Interviewer: The target is the Rho-binding antiterminator from Gammaproteobacteria: MAIKCEHYDYIEIACMFRFPLKICLKNGETIEGLASGIEKNTSKQECLRLENDSSSDIVVMDNISSIKVMVENPHFDEVEFD

The starting minibinder is: SRFRVRLASGVEFSIPADPDDLIEGKRLAREALEAEMSEADARAAARGLLEAMLAAGVYESPGSRHDLSFTLRGRRYRFTVERQ

Computed backbone of the complex, before any changes:
């Protein structure tokens, strides 16, 4: 149920470089934005903050099915969570 | 090539000197830091350590030794990085 430490490291690297991400959720929905930070919600779940122009979205990491980086980089292109 | 990282606390570890291996470097730093702090703090400290190294240009520098620090929750962590 909890996100694996390895997957957390991918998310933190994306935040460090503020990569634009395309995220697929377990329910099949997708969401896009610049990786900007990690925070906990009121239920203490780890969340990824995504930024778009003048708005932001919060994604519960446990709901993520996959992450694709939308720019070429030496770190990773796409990672599947399970 | 690798960097040897040494904290003032005495914790030390080795990470890849290749900036293309930052994910592995972060994992190794986090694992070493878990010896003296919680997993959550070790994750935050490993990130702060790598950010300080990136900001100082350690990966691009030909210098063999760097004295750096980062702040986590108001506490300053000093460390040295030495290219091996």

Designer: All structures and binding outcomes here are predictions, with no affinity measurements behind them.

Interviewer: The first design combines P19Y, D20S, K26R and E51R. What do those binder residues touch?

Designer: In a loop, Pro19 grazes the target's His75 and Asp20 rests on its Pro74. Lys26, in helix 1, forms salt bridges with target Asp9 and Glu12, while Glu51, in helix 2, lies against target Met16. The design is predicted to bind worse. It has no reliable pose, and any of the four mutations could be responsible.

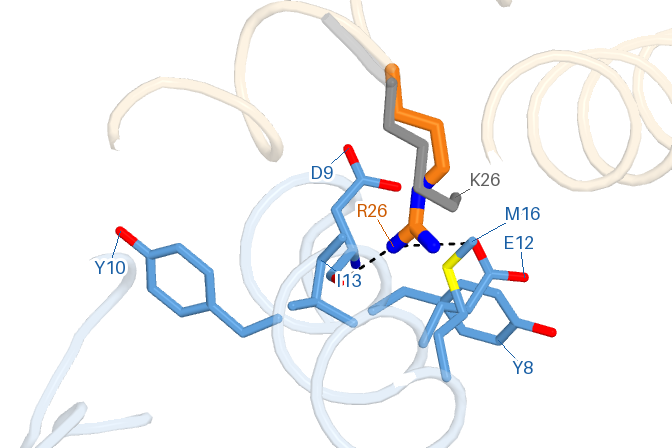
K26R near target Asp9, Glu12 and Ile13, with the old side chain gray, the new one orange and target residues blue. The close-ups each come from a single predicted structure, whose polar contacts are dashed; some don't hold up in repeat predictions, and the text doesn't count them.

Interviewer: What about L22F with E39Q?

Designer: Leu22, in helix 1, contacts the target's Phe17 and His75; Glu39, in helix 2, meets its Cys5. Predicted binding is essentially unchanged, so the parent stays. The larger Phe22 also reaches target Ile13 and Met16, and binder Lys26 picks up Ile13, but Gln39 loses Cys5. Gains and losses may cancel.

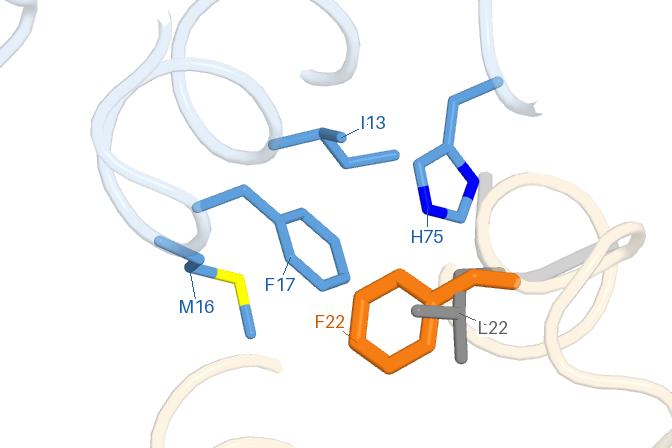
L22F among target Ile13, Met16, Phe17 and His75.

Interviewer: And D20Y, I23D, K26R and R30H together?

Designer: Besides the Asp20 and Lys26 contacts, this alters two more in helix 1: Ile23 against the target's Tyr10, Ile13 and His75, and Arg30's salt bridge to its Asp9. The calculation disfavors the design and cannot place it confidently. An aspartate in a greasy patch is plausibly costly, though it is only one suspect.

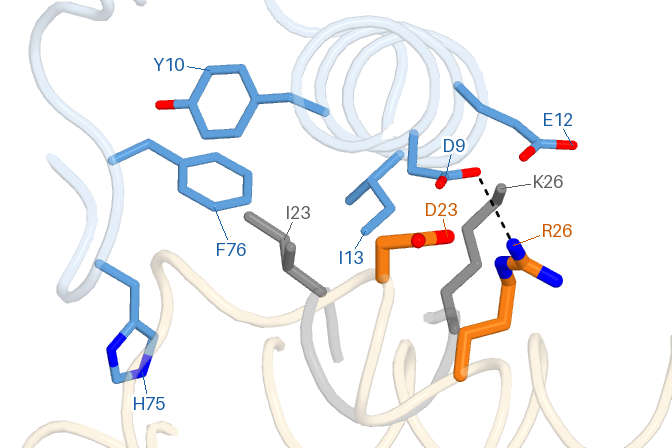
I23D and K26R near target Asp9, Tyr10, Glu12 and Ile13.

Interviewer: How do L22Y, L50K, E51L and L54V fare?

Designer: Leu22 sits on the target's Phe17 and His75. In helix 2, Glu51 contacts target Met16, Leu50 brushes it, and Leu54 brushes both Met16 and Phe17. Predicted binding is reduced, with no dependable pose. Adding a hydroxyl and a charge beside these nonpolar residues may be unfavorable.

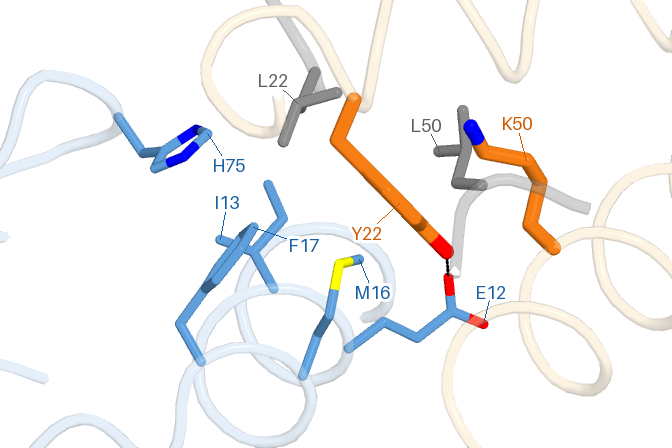
L22Y and L50K near target Met16, Phe17 and His75.

Interviewer: What does K26R do alone?

Designer: Lys26 bridges the target's Asp9 and Glu12. Replacing it is predicted to be deleterious, leaving the pose uncertain. Arginine keeps the charge, so its longer reach and broad guanidinium group probably fit poorly. This mutation could suffice to explain the earlier designs containing it.

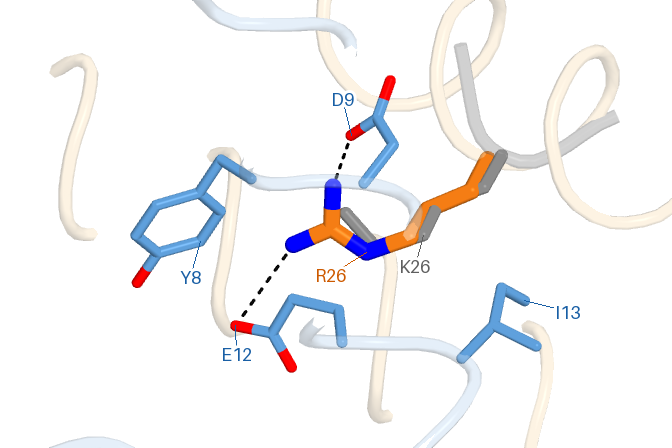
K26R beside target Tyr8, Asp9, Glu12 and Ile13.

Interviewer: Next, R43L and E51L in helix 2?

Designer: Arg43 leans on the target's Tyr8 and pairs with its Glu46, while Glu51 touches its Met16. The pair is predicted to bind worse, and no convincing complex emerges. Leucine cannot form Arg43's salt bridge, which may matter, but E51L could contribute too.

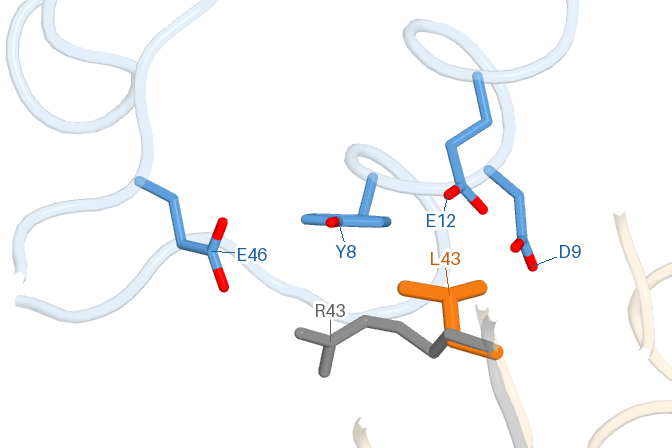
R43L laid onto the parent's pose, near target Tyr8 and Glu46.

Interviewer: Suppose L22F comes with E51K?

Designer: Leu22 contacts target Phe17 and His75, and Glu51 contacts target Met16. This combination is disfavored by the calculation, with no settled pose. Since Phe22 is tolerated alongside Gln39, suspicion falls on the charge reversal at binder position 51.

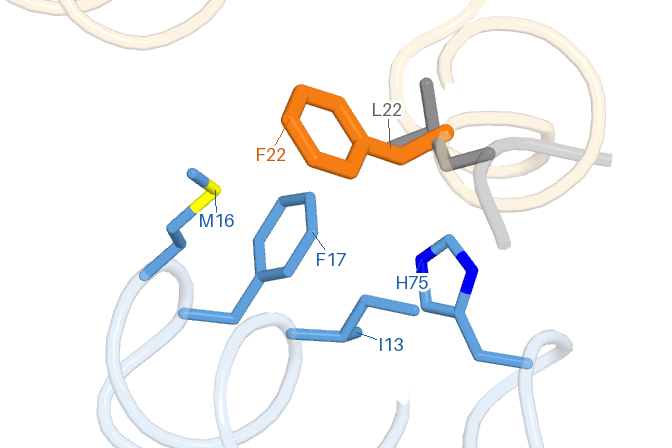
L22F beside target Ile13, Met16, Phe17 and His75.

Interviewer: What of P19F, L22I, R30S and E39Q?

Designer: Pro19 skims the target's His75, Leu22 lies on its Phe17 and His75, Arg30 pairs with its Asp9, and Glu39 meets its Cys5. Predicted binding is reduced, and the placement is unreliable. Serine gives up a salt bridge and isoleucine branches close to the helix backbone; either might hurt.

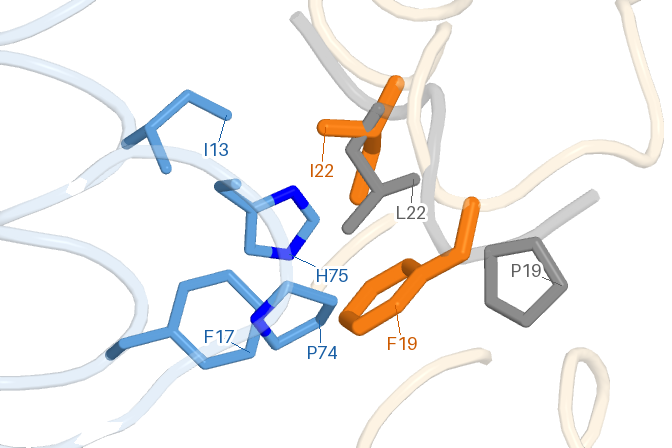
P19F and L22I near target Ile13, Phe17, Pro74 and His75.

Interviewer: And R27A with E31R?

Designer: Both lie in helix 1, where Arg27 only grazes the target's Asp9 and Glu31 makes no lasting target contact. The design is predicted to bind better and becomes the parent. Ala27 still grazes Asp9 and Arg31 stays off the target, so the contacts do not explain the gain.

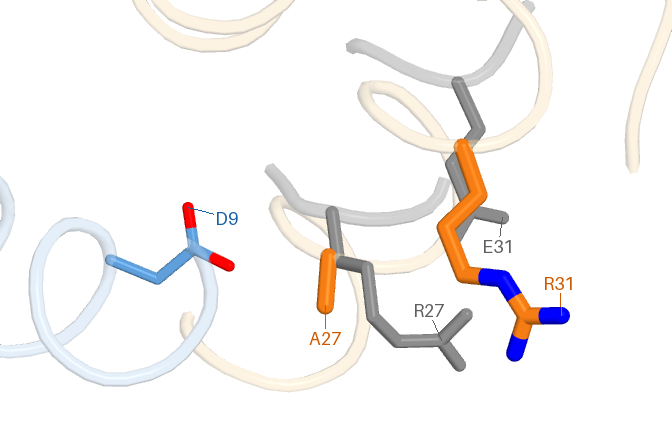
R27A and E31R with target Asp9.

Interviewer: On that parent, what does R30N do?

Designer: Arg30 here touches the target's Cys5 as well as pairing with its Asp9. The mutation is predicted to be strongly deleterious, and confidence in the pose is lost. Short, neutral asparagine probably lacks the reach and charge this spot needs.

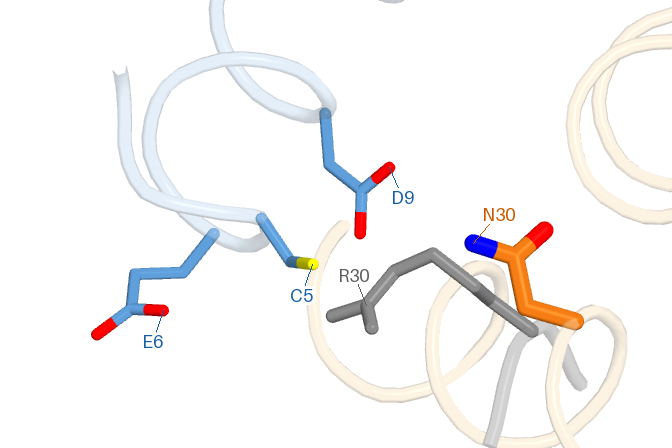
R30N near target Cys5, Glu6 and Asp9.

Interviewer: How about I23L, R30V, E51K and L54F?

Designer: Ile23 nestles among the target's Tyr10, Ile13, His75 and Phe76. Arg30 holds its Cys5 and Asp9, while Glu51 and, faintly, Leu54 touch its Met16. The design is predicted to bind far worse, without a trustworthy pose. Losing Arg30 may be enough, given R30N.

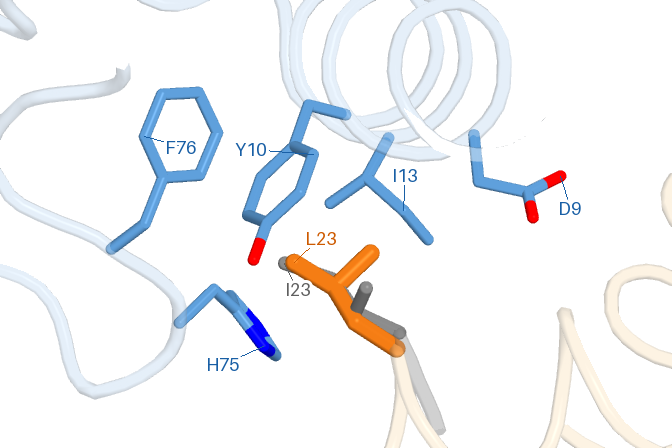
I23L laid onto the parent's pose, near target Tyr10, Ile13, His75 and Phe76.

Interviewer: Then P19T, R43L, R47V and E51H?

Designer: Pro19 brushes target His75, Arg43 engages target Tyr8 and Glu46, and both Arg47 and Glu51 in helix 2 rest on target Met16. Predicted binding is sharply reduced, with no clear docking. Removing two arginines facing an acidic surface is a plausible cause.

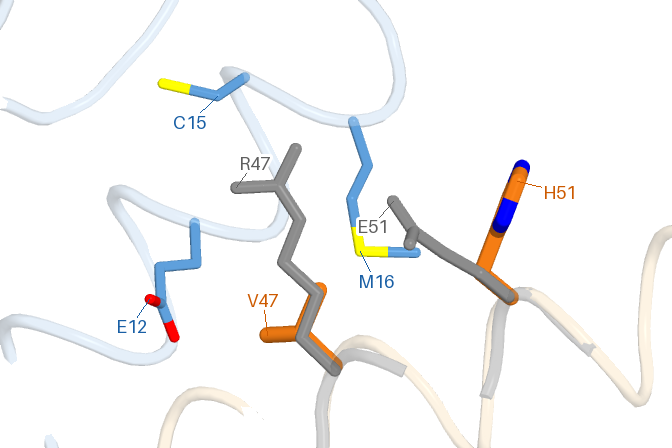
R47V and E51H laid onto the parent's pose, near target Glu12, Cys15 and Met16.

Interviewer: What happens with A27G and L54F?

Designer: Ala27 has only a glancing contact with the target's Asp9, as Leu54 does with its Met16. The calculation strongly disfavors the pair and finds no secure pose. Such light contacts explain little, though glycine might loosen helix 1 or phenylalanine might crowd its neighbors.

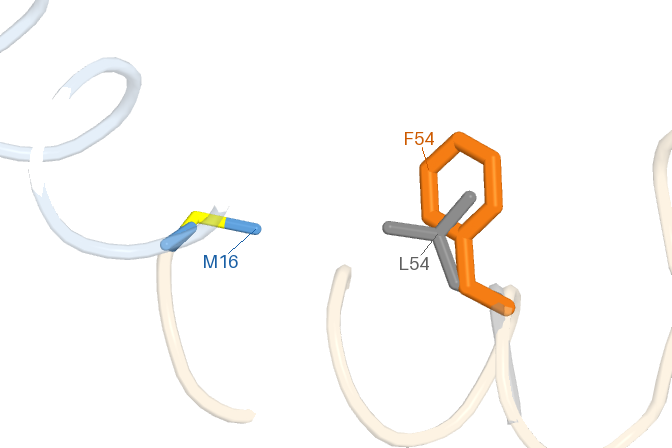
L54F laid onto the parent's pose, near target Met16.

Interviewer: And I23L with E39S?

Designer: Ile23 contacts target Tyr10, Ile13, His75 and Phe76, and Glu39 contacts target Cys5. The pair is predicted to be roughly neutral and is not kept. Leu23 retains Tyr10 and Ile13 but trades the other two for target Asp9, and Ser39 just skims Cys5. Binder Leu22 shifts from His75 to Ile13. This nonpolar patch seems to accept some repacking.

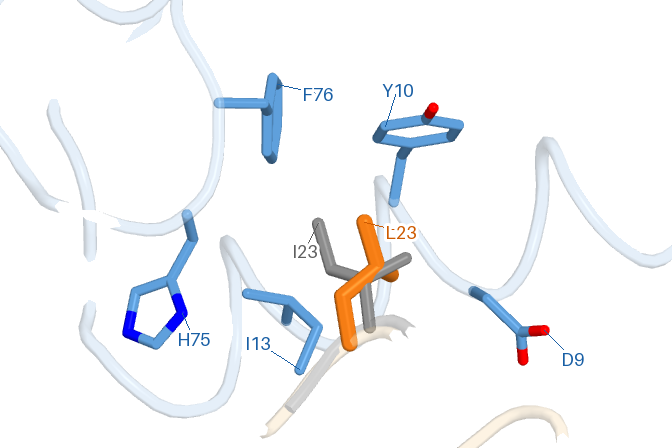
I23L among target Asp9, Tyr10, Ile13, His75 and Phe76.

Interviewer: What about K26R with R30Q?

Designer: Both original residues form salt bridges to the target's Asp9. Lys26 also engages its Glu12 and Ile13, and Arg30 its Cys5. This design is predicted to bind much worse and cannot be positioned reliably, consistent with the single mutations at both positions.

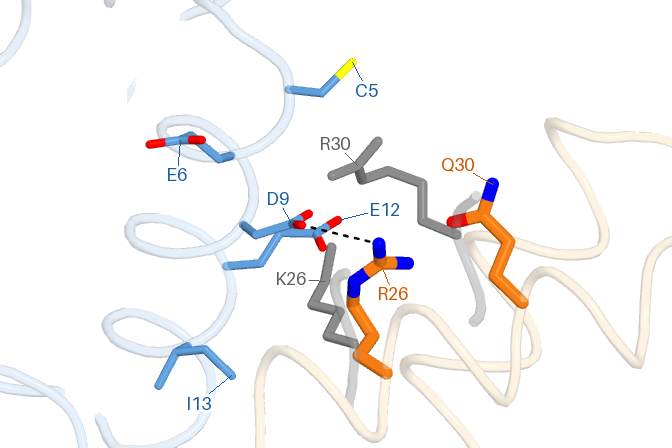
K26R and R30Q near target Cys5, Asp9, Glu12 and Ile13.

Interviewer: And K26H alone?

Designer: It replaces that same lysine, which pairs with target Asp9 and Glu12 and touches Ile13. Predicted binding is greatly improved, making this the parent. His26 hydrogen bonds to Asp9 and lies against Asp9 and Glu12. Binder Arg47 gains a salt bridge to Glu12 and contact with target Cys15. The compact ring may leave Glu12 available to Arg47, whereas an arginine at 26 could crowd the site.

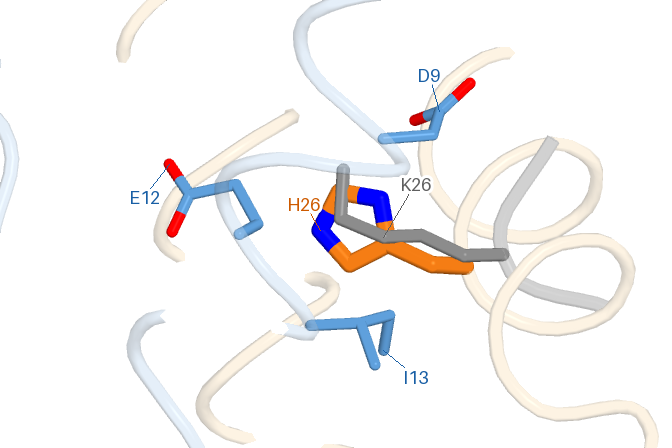
K26H beside target Asp9, Glu12 and Ile13.

Interviewer: From there, D20N, L22M, R30H and R43M?

Designer: Asp20 touches the target's Pro74, Leu22 its Phe17 and His75, Arg30 its Cys5 and Asp9, and Arg43 its Tyr8 and Glu46. The set is heavily disfavored by the calculation, with the pose in doubt. Losing both arginines' salt bridges probably contributes.

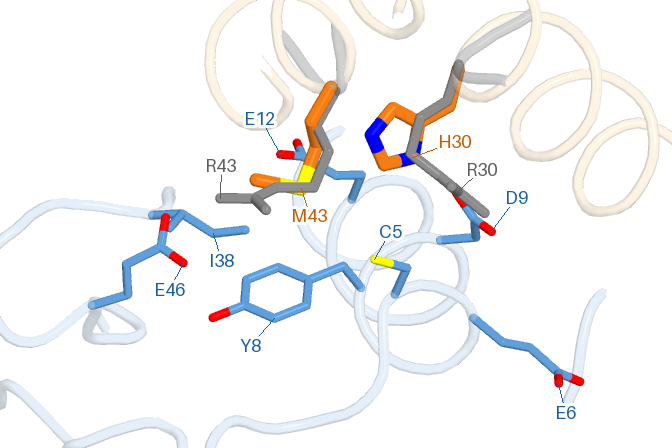
R43M and R30H laid onto the parent's pose, near target Cys5, Tyr8, Asp9 and Glu46.

Interviewer: What do I23V, G25Q, Y77H and V81A do?

Designer: Ile23 meets target Tyr10, Ile13, His75 and Phe76. Gly25 in helix 1, and Tyr77 and Val81 in strand 4, have no persistent target contacts. Together the mutations are predicted to be beneficial, and all are carried forward. Val23 lies on target Asp9, Tyr10 and Ile13, while the other three remain off the interface. Binder Leu22 gains Ile13 and a backbone hydrogen bond to His75, and binder Arg43 gains a salt bridge to target Glu12. Smaller valine might let the helix settle, and glutamine favors helices more than glycine does, but no mutation can be credited individually.

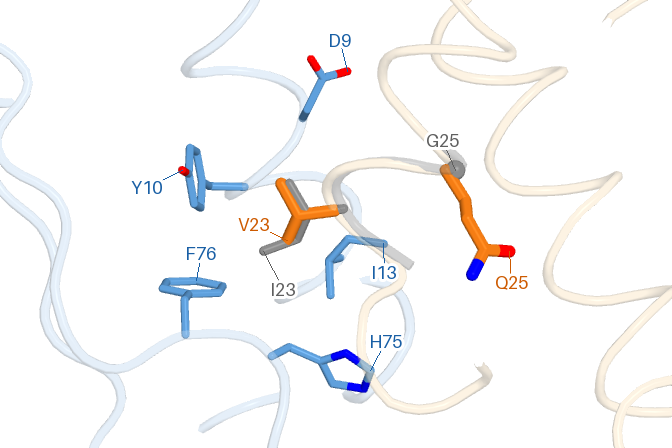
I23V and G25Q with target Asp9, Tyr10, Ile13 and His75.

Interviewer: And H26R with R47V?

Designer: His26 hydrogen bonds to the target's Asp9 and touches its Glu12. Arg47 pairs with Glu12, hydrogen bonds to the target's Cys15 backbone, and lies along Cys15 and Met16. Predicted binding is greatly reduced, and no credible pose remains. Valine cannot make those polar contacts, and arginine at 26 may again fit badly.

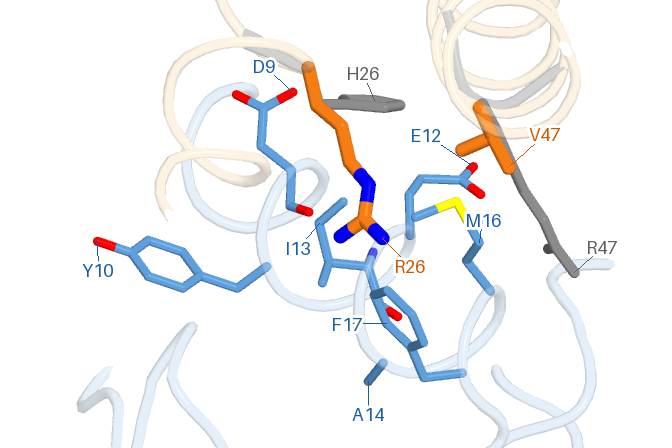
H26R and R47V laid onto the parent's pose, near target Asp9, Glu12 and Met16.

Interviewer: Which design comes out best overall?

Designer: The one carrying I23V, G25Q, K26H, R27A, E31R, Y77H and V81A, which has a confident modelled interface and is predicted to bind far better than the start: SRFRVRLASGVEFSIPADPDDLVEQHALARRALEAEMSEADARAAARGLLEAMLAAGVYESPGSRHDLSFTLRGRRHRFTAERQ

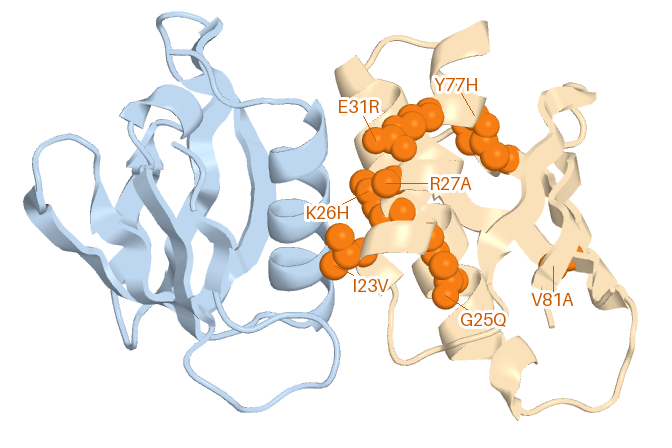
The final complex, with the target pale blue, the binder pale orange and side chains that differ from the start as orange spheres.

Interviewer: So what does this target want from a binder?

Designer: The predictions favor two helices that meet its acidic residues with well-placed partners. Compact His26 hydrogen bonds to target Asp9, Arg30 pairs with Asp9, Arg43 with Glu12 and Glu46, and Arg47 with Glu12. They also favor nonpolar side chains at binder positions 22 and 23, covering target Tyr10, Ile13, Phe17 and His75, with some freedom of size. Binder Leu50 and Glu51 flank target Met16, and Asp20 rests on target Pro74, while position 39 appears more forgiving.

The clearest things to avoid are arginine at 26 and giving up Arg30. Replacing Arg43, Arg47 or Glu51, or putting a charge at 23, is also disfavored, though only in combinations. Even on this acidic surface, the predictions favor fit over positive charge alone.